Interviewer: What chemical problem does this site pose?

Designer: The target is a YpoC-like domain-containing protein from Heyndrickxia ginsengihumi. Its largely helical site mixes exposed aromatic rings with glutamines and charged side chains, so a binder must cover greasy surface while accommodating polar neighbours. Every structure and outcome here is computed, not measured.

Interviewer: These are the sequences, numbered sequentially along each chain, without an antibody numbering scheme.

Target: MEVMIPQSLQHPLFFSSSTIAVNFESKSLSARGYFPYEIQYEHHLSKETPWVKEHEEAYLSQYITYWQQLYHVLYQRFQKREKNVQHELIEGIAIFLSLLFWSNHKRVVLQDLSTEIAALETVPVNIEERLHYILQRPTSFSSFMQLTELIQEQQKHRARKLTIEKIKDQ

Starting nanobody: QVQLVESGGGLVQPGGRLRLSCAASGFTFGVDFSQWYRQSPGTERELVAAITSSGSGTDYGDSVKGRFTISRDNAKTTVYLEMNSLKPEDTATYYCSAMGEFQVYWGRGTQVTVSS

What does F102A do in the binder's CDR3?

Designer: The starting design has no reliable placement, so F102 has no assignable partners. The mutation is predicted to be beneficial and gives us our working design. A102 rests against target Y71, suggesting that a methyl group fits where a phenyl ring is too bulky.

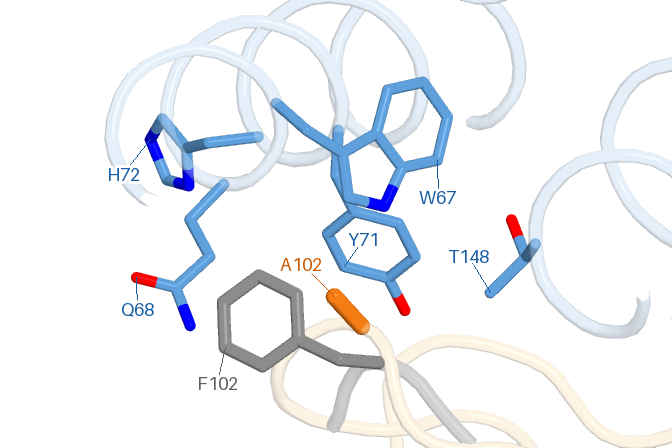
F102A near target W67, Q68, Y71, H72 and T148, with the old side chain gray, the new one orange and target residues blue. In every panel, a dashed line is a polar contact in that particular model; the text counts only contacts that most of the models share.

Interviewer: And E101N next door?

Designer: Binder E101 only grazes target Y71. Predicted affinity rises, and we keep the mutation. N101 lightly brushes target Q68 and Y71, while binder Q103 loses its hydrogen bond to target Q152. These contacts don't explain the gain, though shedding a charge may help.

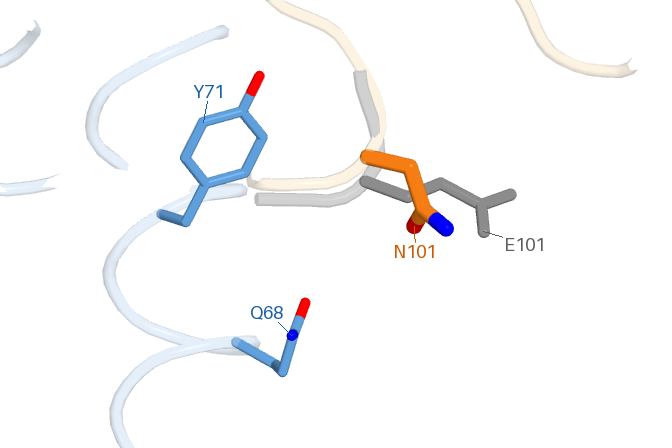
E101N with target Q68 and Y71.

Interviewer: What about D32K in CDR1?

Designer: Binder D32 hydrogen-bonds to target Y71 and lies against both Y71 and Y75. The mutant is far inferior by the score and has no dependable binding mode. Lysine is longer, oppositely charged and unable to accept a hydrogen bond from a tyrosine hydroxyl, any of which could matter.

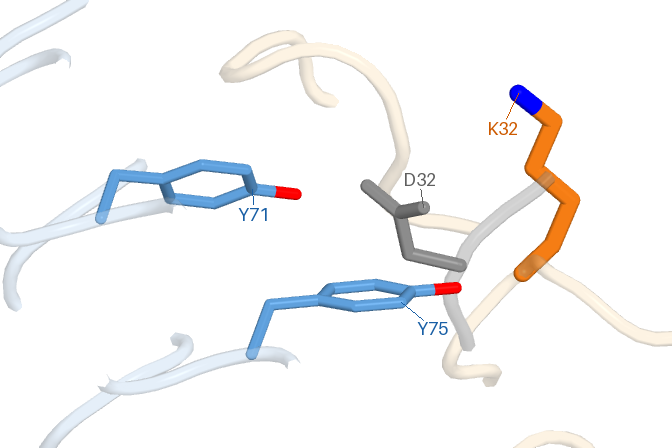
D32K with target Y71 and Y75.

Interviewer: How does A102D fare?

Designer: It replaces the methyl resting on target Y71 and is predicted to be strongly deleterious. The complex no longer settles into a credible arrangement. Burying a carboxylate against a ring is probably costly, so this position seems to suit something both small and nonpolar.

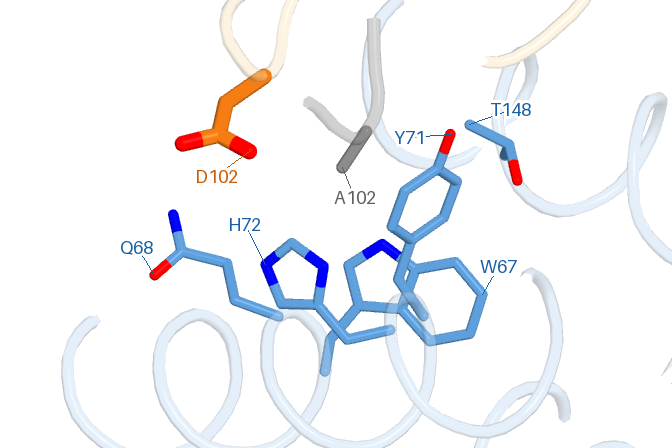
A102D with target W67, Q68, Y71, H72 and T148.

Interviewer: What happens with T52F in CDR2?

Designer: Binder T52 sits against target Q79. The mutation is predicted to be neutral, so threonine stays. F52 reaches target F78 as well as Q79, but binder F33 loses F78, and binder Q35 and A50 lose F141. The new ring apparently trades one set of contacts for another.

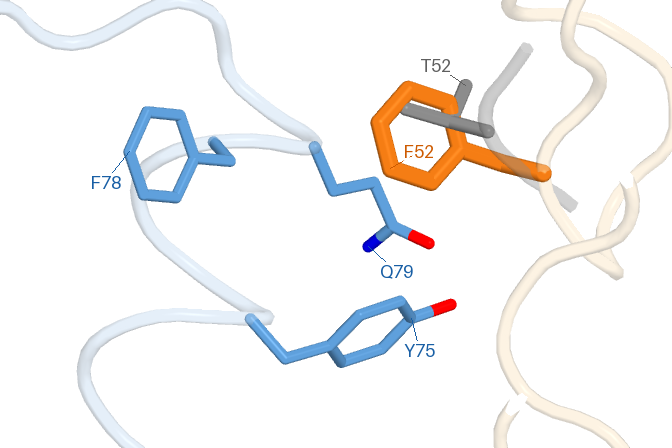
T52F with target Y75, F78 and Q79.

Interviewer: And D32V?

Designer: This removes the carboxylate bonded to target Y71, beside Y75. Predicted affinity falls, and we retain aspartate. The nanobody docks differently, with V32 against target N126 and R130. Valine cannot supply the hydrogen bond, which may help hold the original orientation.

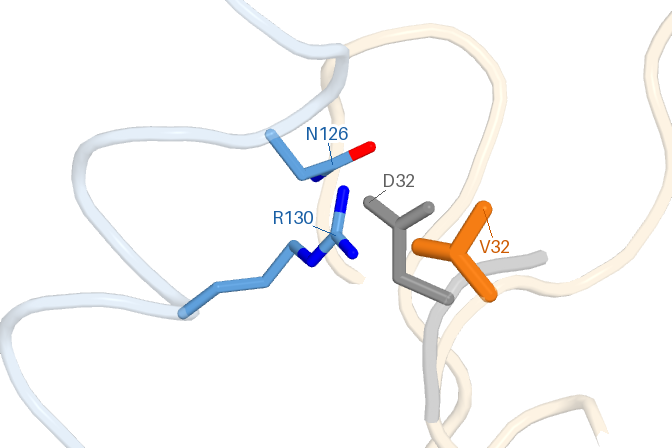
D32V with target N126 and R130, the old binder laid onto the new pose.

Interviewer: What does F33M/T52S/S54R do?

Designer: Binder F33 nestles among target Y75, F78, F141 and F144, while T52 leans on Q79 and S54 skims it. The mutant is superior by the score and becomes the working design. M33 touches target Y75, Q79 and F141, S52 stays on Q79, and R54 has no lasting partner.

Elsewhere, binder D32 and Y37 gain hydrogen bonds to target Y75 and S142 respectively, and binder L47 meets F141. Binder E44 loses its bond to target N126, and binder M99 leaves Y71. The interface seems to resettle, but no single mutation can be credited.

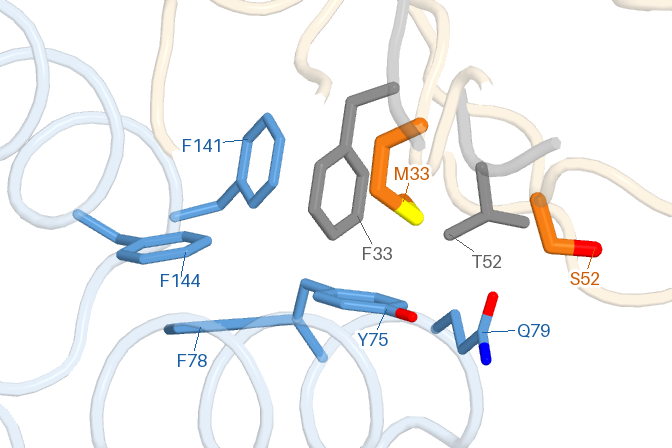
F33M/T52S with target Y75, F78, Q79, F141 and F144.

Interviewer: How about D32I/G57I?

Designer: Binder D32 now hydrogen-bonds to both target Y71 and Y75, and G57 in CDR2 scarcely reaches Q79. Predicted affinity falls sharply, with no trustworthy placement, so neither mutation stays. Losing the aspartate is a plausible cause, given the earlier substitutions, but I57 could contribute.

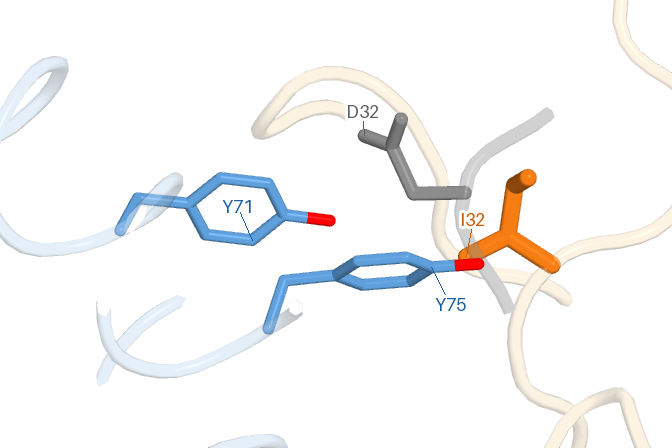
D32I with target Y71 and Y75.

Interviewer: And G57Y alone?

Designer: That glycine has only its glancing contact with target Q79. The mutation is predicted to be beneficial and is carried forward. Y57 spreads over target F78, Q79, R81 and F141, probably covering surface that glycine leaves bare. Binder S53 gains a hydrogen bond to target Y75, while binder D32 loses its own and M33 leaves Q79. The gain comes despite like charges drawing close: binder E44 to target E129, and binder R45 to target R130.

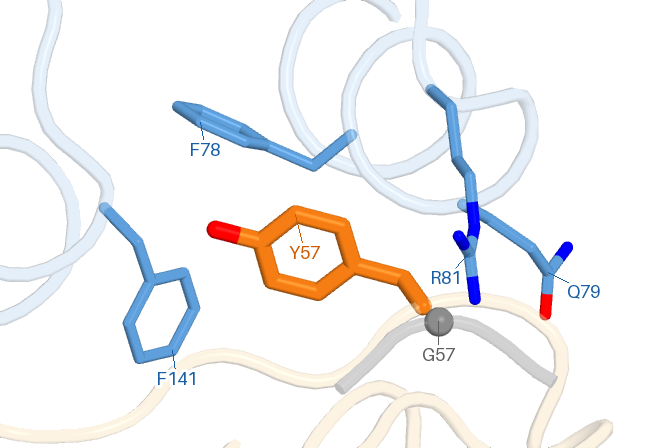
G57Y with target F78, Q79, R81 and F141, the old binder laid onto the new pose.

Interviewer: What comes of D59T, further along CDR2?

Designer: Binder D59 makes only marginal contact with target F141. The mutant is much inferior by the score and is dropped. T59 just brushes target R81, and the contacts don't account for so large a loss. Aspartate might support the loop's shape or offer longer-range attraction to that arginine.

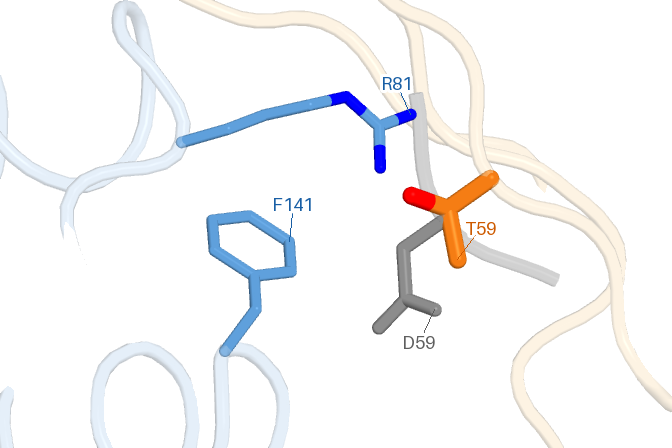
D59T with target R81 and F141.

Interviewer: What does D32S do?

Designer: Binder D32 still bonds to target Y71 and sits against it and Y75. Serine is predicted to be severely deleterious, leaving no well-defined complex. A small polar group evidently isn't enough, perhaps for lack of reach or charge.

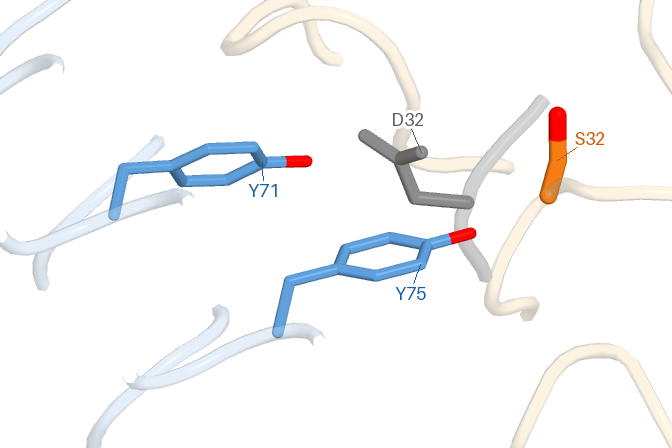
D32S with target Y71 and Y75.

Interviewer: And D32N?

Designer: It alters the same contact with target Y71 and Y75. Predicted affinity falls steeply, and again no reliable placement emerges. Asparagine nearly matches aspartate in shape and can accept hydrogen bonds, so the negative charge itself is probably important. We keep D32.

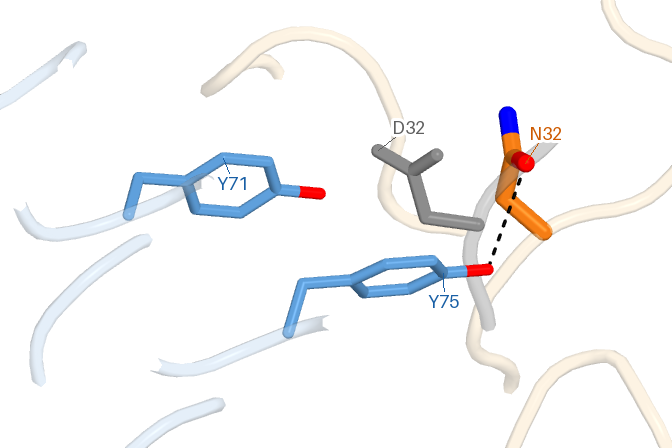
D32N with target Y71 and Y75.

Interviewer: What about S53T/Y57W?

Designer: Binder S53 hydrogen-bonds to target Y75 and Q79, and Y57 covers F78, Q79, R81 and F141. The pair is far inferior by the score and is discarded. T53 preserves both bonds. W57 touches target Q79 and R81 and bonds to the Q79 backbone, but misses F78 and F141. Binder S56 also loses its bonds to Q79 and R81. The larger ring may displace the loop, although threonine's extra methyl could share responsibility.

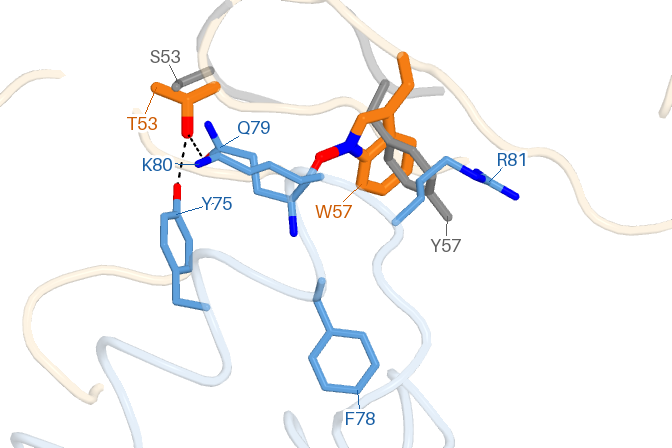
S53T/Y57W with target Y75, F78, Q79, K80 and R81, the old binder laid onto the new pose.

Interviewer: How does M33F/R54N fare?

Designer: Binder M33 lies against target Y75 and F141, and R54 hardly touches Q79. Predicted affinity rises, and both mutations join the working design. The restored F33 regains target F78 and F144 while holding Y75 and F141. N54 presses against Q79 and hydrogen-bonds to it, as binder S53 gives up that bond. Fuller aromatic packing and amide pairing are both plausible reasons, and this mutant cannot separate them.

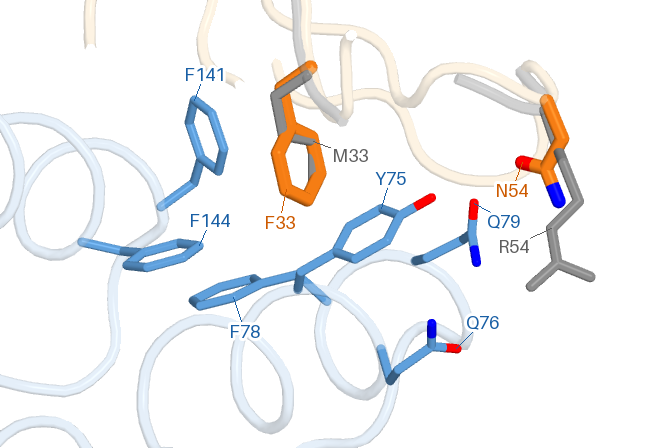
M33F/R54N with target Y75, Q76, F78, Q79, F141 and F144.

Interviewer: And S56T?

Designer: Binder S56 hydrogen-bonds to the backbone of target Q79 and, through its own backbone, to R81. The mutation is predicted to be neutral, so serine remains. T56 makes the same bonds, and its added methyl apparently contributes little.

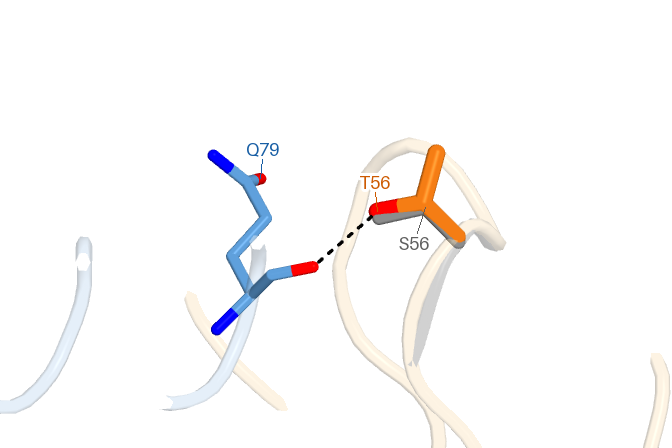
S56T with target Q79.

Interviewer: Which design is best overall?

Designer: The one carrying T52S/S54N/G57Y/E101N/F102A relative to the start. It is far superior by the score, with a confidently predicted interface.

Final nanobody: QVQLVESGGGLVQPGGRLRLSCAASGFTFGVDFSQWYRQSPGTERELVAAISSNGSYTDYGDSVKGRFTISRDNAKTTVYLEMNSLKPEDTATYYCSAMGNAQVYWGRGTQVTVSS

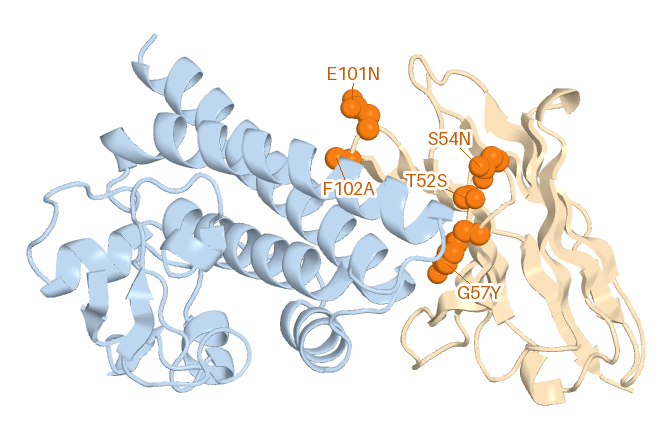
The whole final complex, with the target pale blue, the binder pale orange and side chains that differ from the start as orange spheres.

Interviewer: What does this target want from a binder?

Designer: The predictions favor aspartate at binder position 32 against target Y71 and Y75, a small nonpolar residue at 102 on Y71, and a neutral amide over glutamate at 101. They favor tyrosine at 57 over target F78, Q79 and F141, with phenylalanine at 33 in the aromatic cluster and small polar residues at 52, 53, 54 and 56 around Q79, though 33 and 52 tolerate alternatives.

Binder Q35, Y37, M99, V104 and W106 cover the target helix running from F141 to Q152, and binder Q103 bonds to Q152, but these positions are untested. The predictions argue against replacing D32, introducing D59T or S53T/Y57W, and putting a ring or a negative charge at 102.